Student: What is the target?

Tutor: An ANTAR domain-containing protein from Actinophytocola, or possibly one domain of it. The site is a mostly helical surface with an adjoining loop.

Student: I have a 93-residue minibinder to start from.

Target: MIDHSELVMSVSQRADVDADTARAAISAVTGTFARHMLNEARERLATALPDTARYAATTLGEIESPDGEQVIEEVAEQLDTTPERARRLSQAVLGALDEAEPGLVDLPTGLRQALEPA

Starting binder: GETLEELIERFRASGYDAEAFFSIVADLIEFIRNNPELFGEYYEAALERFEAAQELAERFRENNGGEIDPDDFLDLILMLRNLLRDLQRALRQ

Folding the sequences together gives this model.
């Protein structure tokens, strides 16, 4: 299970944002990611996340297959920010999770490529 | 009674106060229990999620002498917002 304080610090450093913004980004991004993951991958993500973040990864309803721009816009809406800032925050969360537990965030290849830096 | 949308708005209007958090979670759980037909296939999962959220918040309060640490409370607020947003999305499908 990933340590919550370490995850917040990693995201804060990667995105150059304060801890409160990092906490909000982790919540919004993991919840958005969970909607695009197959059930087994989603359950692994939820099990690895700290208690409060775990429930964001246990999504209701149908799994969605949007393009990467839709994912970024969903994060931007949740964080009340620009798409550019939402992309940076999404990249930071993905990077922090990948570092903490490689292979944990098993997104569709096209979606992951859309989130990675050019 | 109060609709799901009215409950969500009451939470936002509360300014995310700790007392309001527990009141709103309790009201959401009661709303779900009293309106199972509104949730259809999501009834059990929705109820379980909000009951788990309530239990987690109570543990945070108990572990901190009857108060909730501000960082823990921010995390609880973010969790509840995600749960509500996801529930609203699922019900629109």
């Amino acid at each position: 299970m990933i340590d919550h304080s370490e995850l917040v610090m990693s995201v804060s450093q990667r995105a150059d944002v304060d801890a409160d913004t990092a906490r909000a980004a982790i919540s919004a991004v993991t919840g958005t990611f969970a909607r695009h993951m197959l059930n087994e991958a989603r359950e692994r993500l939820a099990t690895a996340l700290p208690d409060t973040a775990r429930y964001a990864a246990t999504t209701l309803g149908e799994i969605e297959s949007p393009d990467g721009e839709q994912v970024i816009e969903e994060v931007a809406e949740q964080l009340d920010t620009t798409p550019e800032r939402a992309r940076r925050l999404s990249q930071a969360v993905l990077g922090a999770l990948d570092e903490a537990e490689p292979g944990l965030v098993d997104l569709p290849t096209g979606l992951r490529q859309a989130l990675e830096p050019a | 009674g109060e609709t799901l949308e009215e409950l969500i708005e009451r939470f936002r209007a509360s300014g995310y106060d700790a007392e309001a958090f527990f009141s709103i979670v309790a009201d959401l759980i009661e709303f779900i229990r009293n309106n199972p037909e509104l949730f259809g296939e999501y009834y059990e999962a929705a109820l379980e999620r909000f009951e788990a959220a309530q239990e987690l918040a109570e543990r945070f309060r108990e572990n901190n002498g009857g108060e909730i640490d501000p960082d823990d409370f921010l995390d609880l607020i973010l969790m509840l917002r995600n749960l509500l947003r996801d529930l609203q999305r699922a019900l629109r499908q």

How does it sit?

Tutor: Its third and fourth helices lie against the site. Every structure we discuss, and every gain, loss or lack of change, is computed rather than measured. Each design makes substitutions in the binder and is compared with the parent sequence, the best so far.

Student: What happens with D75N and Q93Y?

Tutor: They are predicted to impair binding greatly, and no reliable pose emerges. In the parent, Asp75 forms a salt bridge with the target's Arg23 and a hydrogen bond with its His4, while Gln93 bonds to the target's Glu62 backbone. Neutral asparagine cannot keep the bridge, though either substitution could be responsible.

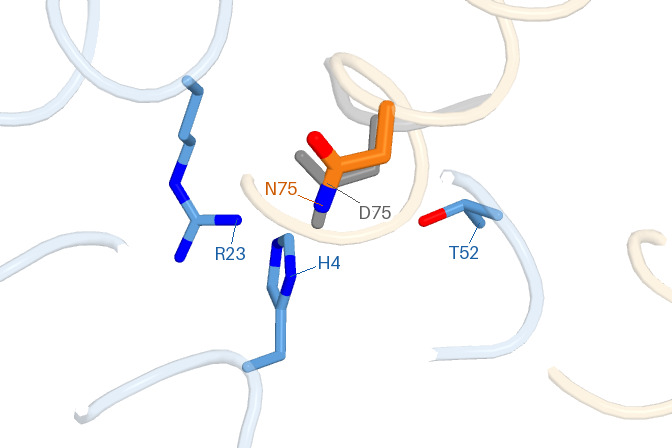
D75N overlaid on the parent's pose near target His4, Arg23 and Thr52, with old side chains gray, new ones orange and target residues blue in all close-ups. These views use one predicted model apiece and draw its polar contacts as dashes; a bond that most other predictions lack is treated as absent in the text.

Student: And L56S, D75L and R89Y?

Tutor: This is a far poorer predicted binder, with no dependable placement. Serine offers little to replace Leu56's packing against the target's Asp51 and Thr52. The other substitutions remove the charges pairing Asp75 with target Arg23 and Arg89 with target Glu64, so several losses may add up.

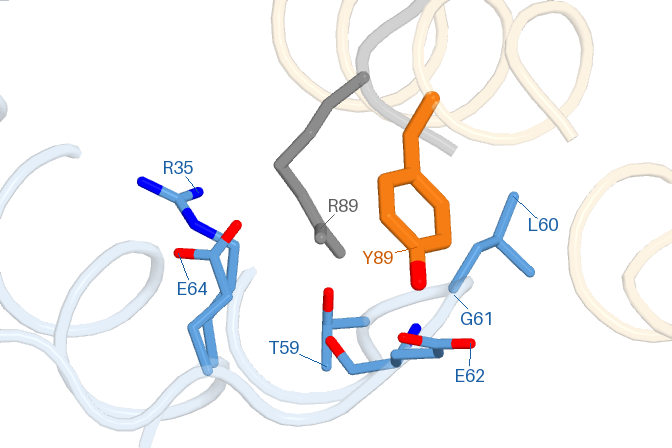
R89Y overlaid on the parent's pose near target Arg35, Thr59 and Glu64.

Student: What about A45M with A90V?

Tutor: The pair is expected to reduce affinity. Ala45 only grazes the target's Leu60 and Ala90 rests against it; both larger replacements pack there. A hydrogen bond to the target's Glu62 backbone passes from binder Gln93 to Tyr42. These contacts do not clearly explain the decline.

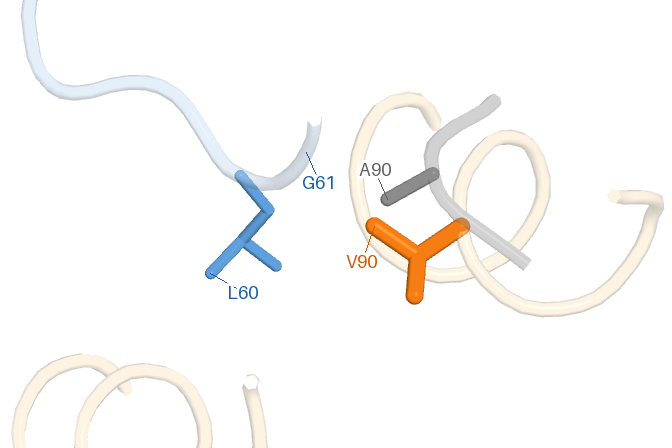
A90V beside target Leu60 and Gly61.

Student: How do Y42D, R49Y and D86L fare?

Tutor: They are predicted to destabilize the complex severely, leaving its arrangement uncertain. All three original residues hold the target's loop: Tyr42 lies against Gly61, Arg49 bonds to the Thr58 backbone, and Asp86 bonds to Thr59 and the Leu60 backbone. Disturbing them together may release that loop.

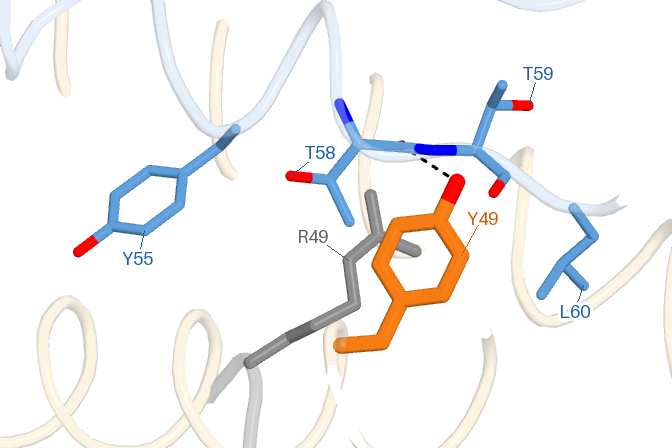
R49Y beside target Tyr55, Thr58, Thr59 and Leu60.

Student: Suppose we make L74H and N82D.

Tutor: Predicted affinity falls sharply, and the binder finds no convincing pose. Leu74 packs against the target's Asp20 and Arg23, and Asn82 bonds to both the side chain and backbone of its Ser27. Histidine is more polar than leucine, and aspartate lacks asparagine's hydrogen bond donor; either difference could matter.

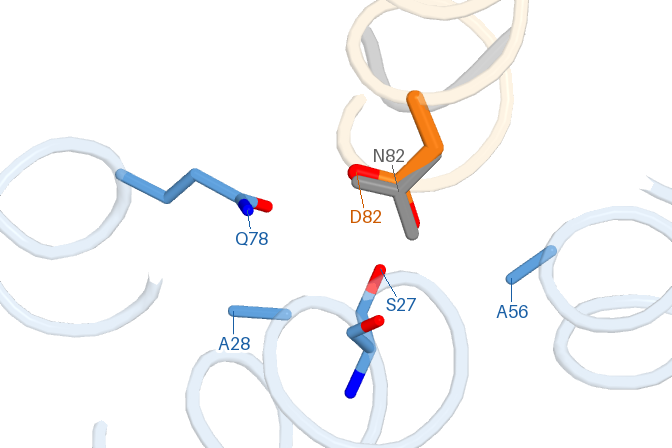
N82D overlaid on the parent's pose near target Ser27, Ala56 and Gln78.

Student: What do F60A, L78Y and R85Q do?

Tutor: They are expected to reduce affinity greatly, with no trustworthy structure to inspect. In the parent, Phe60 covers the target's Thr52, Leu78 fits against its Arg23, Ala24 and Ser27, and Arg85 leans on its Gln78. Alanine might leave a gap, while tyrosine might crowd the target's helix.

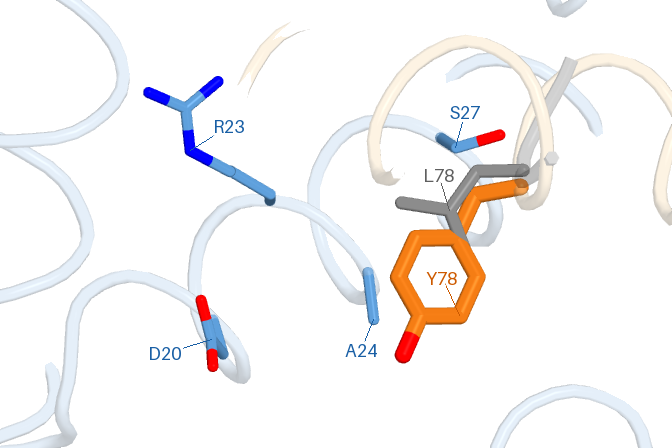
L78Y beside target Asp20, Arg23, Ala24 and Ser27.

Student: And A13N with Y16R?

Tutor: These are predicted to improve binding, so this design becomes the parent sequence. Position 13, in the first helix, makes no lasting target contact before or after. Tyr16, in a loop, makes none either, but Arg16 forms a salt bridge with the target's Asp20. That pairing plausibly outweighs binder Leu87's lost packing on target Leu60, although it is not tested alone.

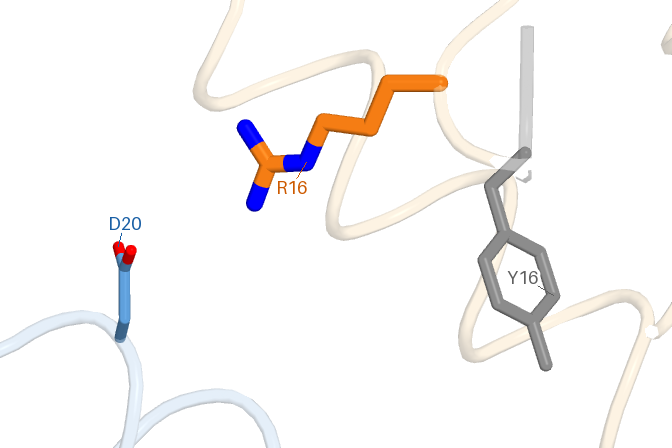
Y16R beside target Asp20.

Student: From that parent, what about R49Q and L78F?

Tutor: The result is a poorer predicted binder. Arg49 bonds to the backbone of the target's Thr58 and Thr59, whereas Gln49 keeps only a bond to the Thr58 side chain and packing on Leu60. Phe78 still contacts the target's Arg23, Ala24 and Ser27, but binder Leu74 loses its packing on Arg23. The ring may disturb the fit, though the two effects cannot be separated.

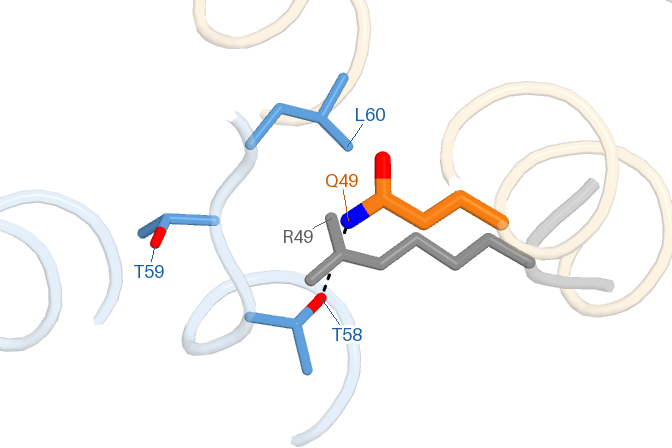
R49Q beside target Thr58, Thr59 and Leu60.

Student: What comes of A45Y, L83I and A90I?

Tutor: Binding is predicted to be strongly impaired, and the pose is unresolved. The two alanines sit by the target's Leu60, and Leu83 brushes its Tyr55. As with A45M and A90V, extra bulk near Leu60 may be unwelcome, but the branched Ile83 could also contribute.

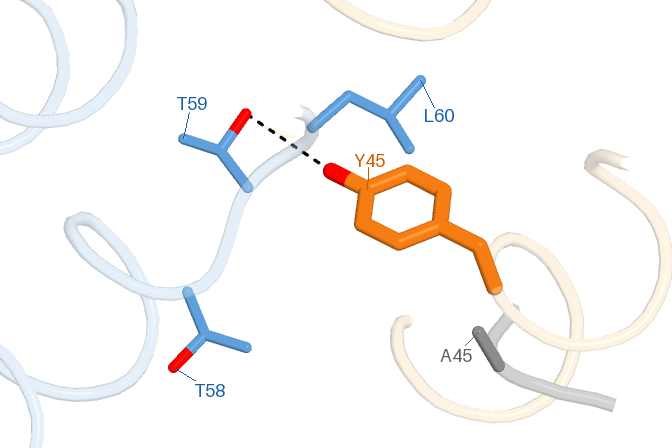
A45Y beside target Thr58, Thr59 and Leu60.

Student: How about D75N, L78Q and R85Q?

Tutor: Together they are predicted to destabilize the complex greatly, with no credible binding mode. The charge facing the target's Arg23 goes, a polar amide replaces the leucine against its Ala24, and the side chain resting on its Gln78 shortens. Losing neighboring ionic and hydrophobic contacts is a plausible cause.

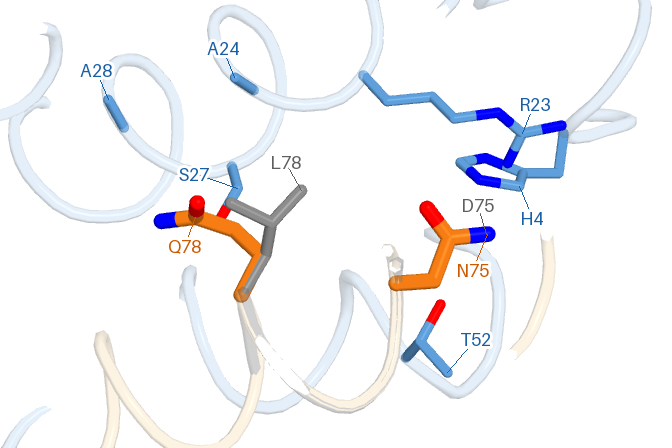
D75N and L78Q overlaid on the parent's pose near target Arg23, Ala24, Ser27 and Thr52.

Student: And two alanines, R49A and R85A?

Tutor: Affinity is expected to drop a long way. Ala49 retains none of arginine's contacts with the target's loop, and Ala85 scarcely reaches target Gln78. Binder Asp86 also gives up its bond to the target's Leu60 backbone and pairs with Arg35 instead. The short side chains probably leave too little holding this end of the site.

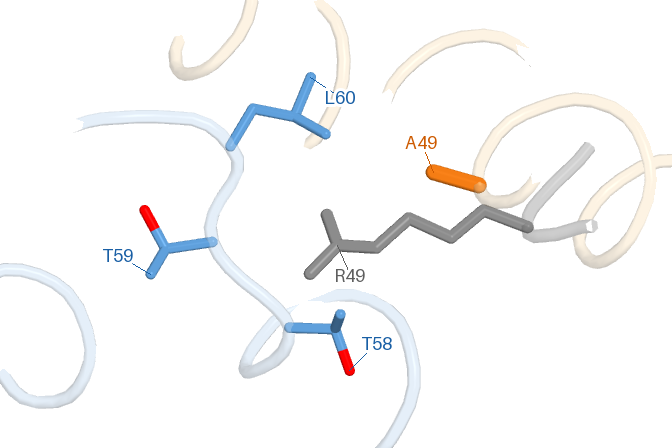
R49A beside target Thr58, Thr59 and Leu60.

Student: What about D75E with R85I?

Tutor: That is a much poorer predicted binder, without a reliable pose. Glutamate keeps the charge that Asp75 presents to the target's Arg23, but reaches farther, so geometry may matter too. Alternatively, isoleucine may be a poor replacement for flexible Arg85 against target Gln78.

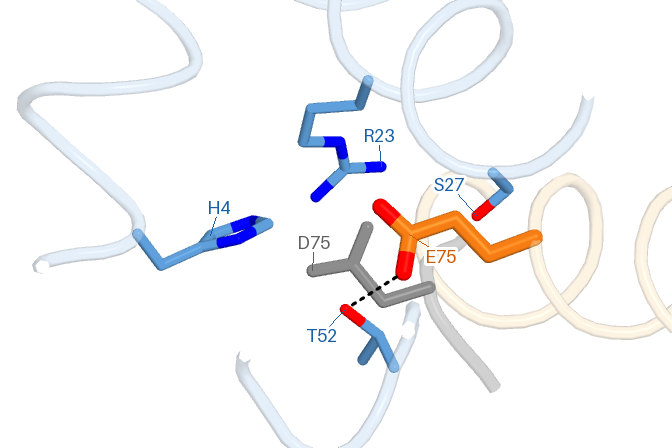
D75E beside target His4, Arg23, Ser27 and Thr52.

Student: What is the effect of N82Y and R89D?

Tutor: They are predicted to impair binding. Tyr82 packs against the target's Gly31, Tyr55, Ala56 and Thr58 and makes backbone hydrogen bonds, but loses asparagine's bond to Ser27. Asp89 turns a like-charge encounter with target Arg35 into a salt bridge, giving up the one with Glu64. Binder Tyr42 also leaves target Gly61. The new contacts apparently do not repay the losses.

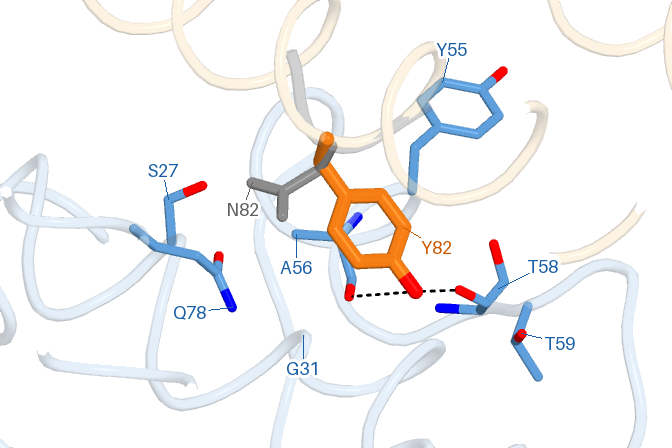
N82Y beside target Ser27, Gly31, Tyr55, Ala56 and Thr58.

Student: And L56F with L87R?

Tutor: A large loss of affinity is expected, and the binder's placement is uncertain. Phenylalanine may be too bulky where Leu56 meets the target's Asp51 and Thr52. Leu87 only skims target Leu60, but arginine would bring a charge beside that hydrophobic side chain.

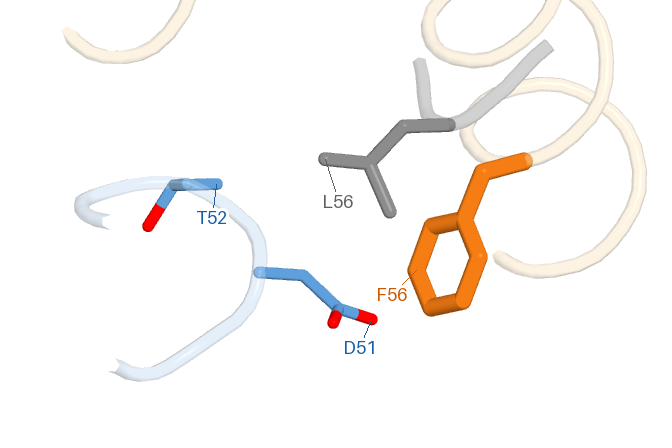
L56F overlaid on the parent's pose near target Asp51 and Thr52.

Student: How do R49Q, Q88R and R89S turn out?

Tutor: They are expected to enhance affinity, making this the new parent sequence. Gln49 exchanges arginine's contact with target Thr59 for a bond to the Tyr55 backbone, while still bonding to the Thr58 backbone. Position 88 has no persistent target contact either way. Ser89 gives up the bridge to target Glu64 but removes a positive charge beside Arg35, and binder Arg85 gains bonds to the target's Gly31 backbone and Thr32. Reduced repulsion may help, though no substitution is isolated. R49Q also appears in a poorer design, so its companions evidently matter.

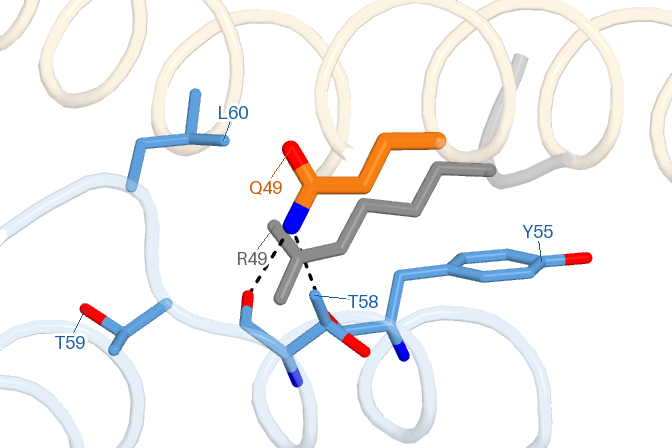
R49Q beside target Tyr55, Thr58, Thr59 and Leu60.

Student: What happens with A46I, L78E and R85W?

Tutor: The complex is predicted to be greatly destabilized, with no well-defined pose. Isoleucine adds bulk where Ala46 meets the target's Leu60, glutamate puts a charge into Leu78's packing site by target Ala24, and tryptophan is unlikely to reproduce Arg85's bonds to target Gly31 and Thr32. Any of these could contribute.

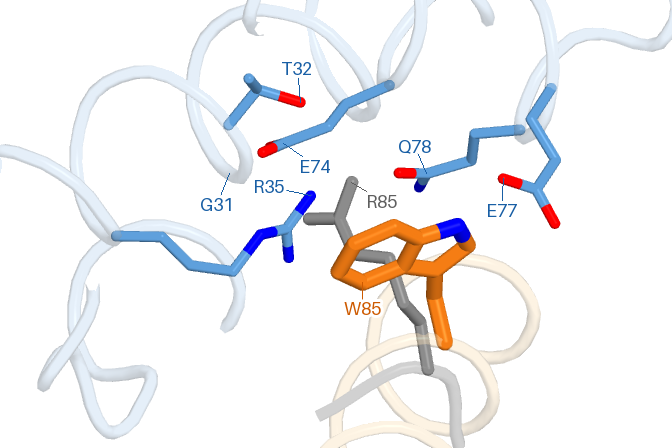
R85W beside target Gly31, Thr32, Arg35 and Gln78.

Student: Which design is best overall?

Tutor: The one carrying A13N, Y16R, R49Q, Q88R and R89S. It is a far better predicted binder than the start, with a confidently modelled interface.

Final binder: GETLEELIERFRNSGRDAEAFFSIVADLIEFIRNNPELFGEYYEAALEQFEAAQELAERFRENNGGEIDPDDFLDLILMLRNLLRDLRSALRQ

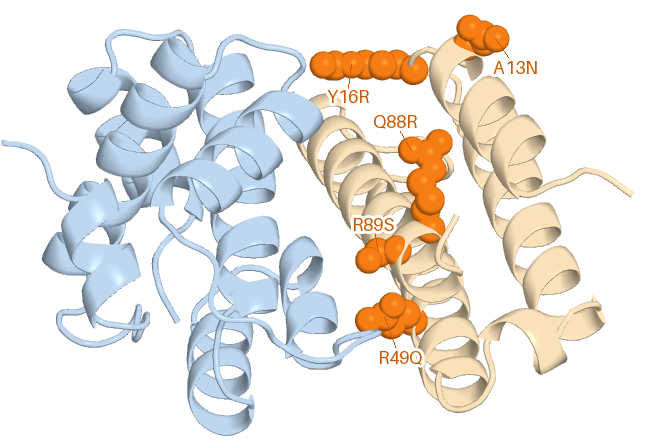
The final complex, with the target pale blue, the binder pale orange and side chains that differ from the start as orange spheres.

Student: So what does this target want from a binder?

Tutor: The substitutions come in groups, so preferences at single positions are inferences. The predictions favor complementary charges: binder Arg16 against target Asp20, Asp71 and Asp75 against Arg23, Arg59 against Asp51, and Asp86 against Arg35.

They favor hydrophobic packing from binder Leu74 and Leu78 around the target's Arg23, and from Leu56, Phe60, Met79 and Leu83 around its Thr52 and Tyr55. Hydrogen bonds come from Asn82 to target Ser27, Arg85 to Gly31 and Thr32, and a long polar side chain at 49 to the Thr58 backbone. Around the target's Leu60, the favored arrangement has Tyr42, Leu87 and small alanines at 45, 46 and 90, with a small neutral residue at 89 near target Arg35.

They disfavor designs that replace Asp75, Leu78, Asn82 or Arg85, resize Leu56, cut position 49 back to alanine, or add bulk beside the target's Leu60.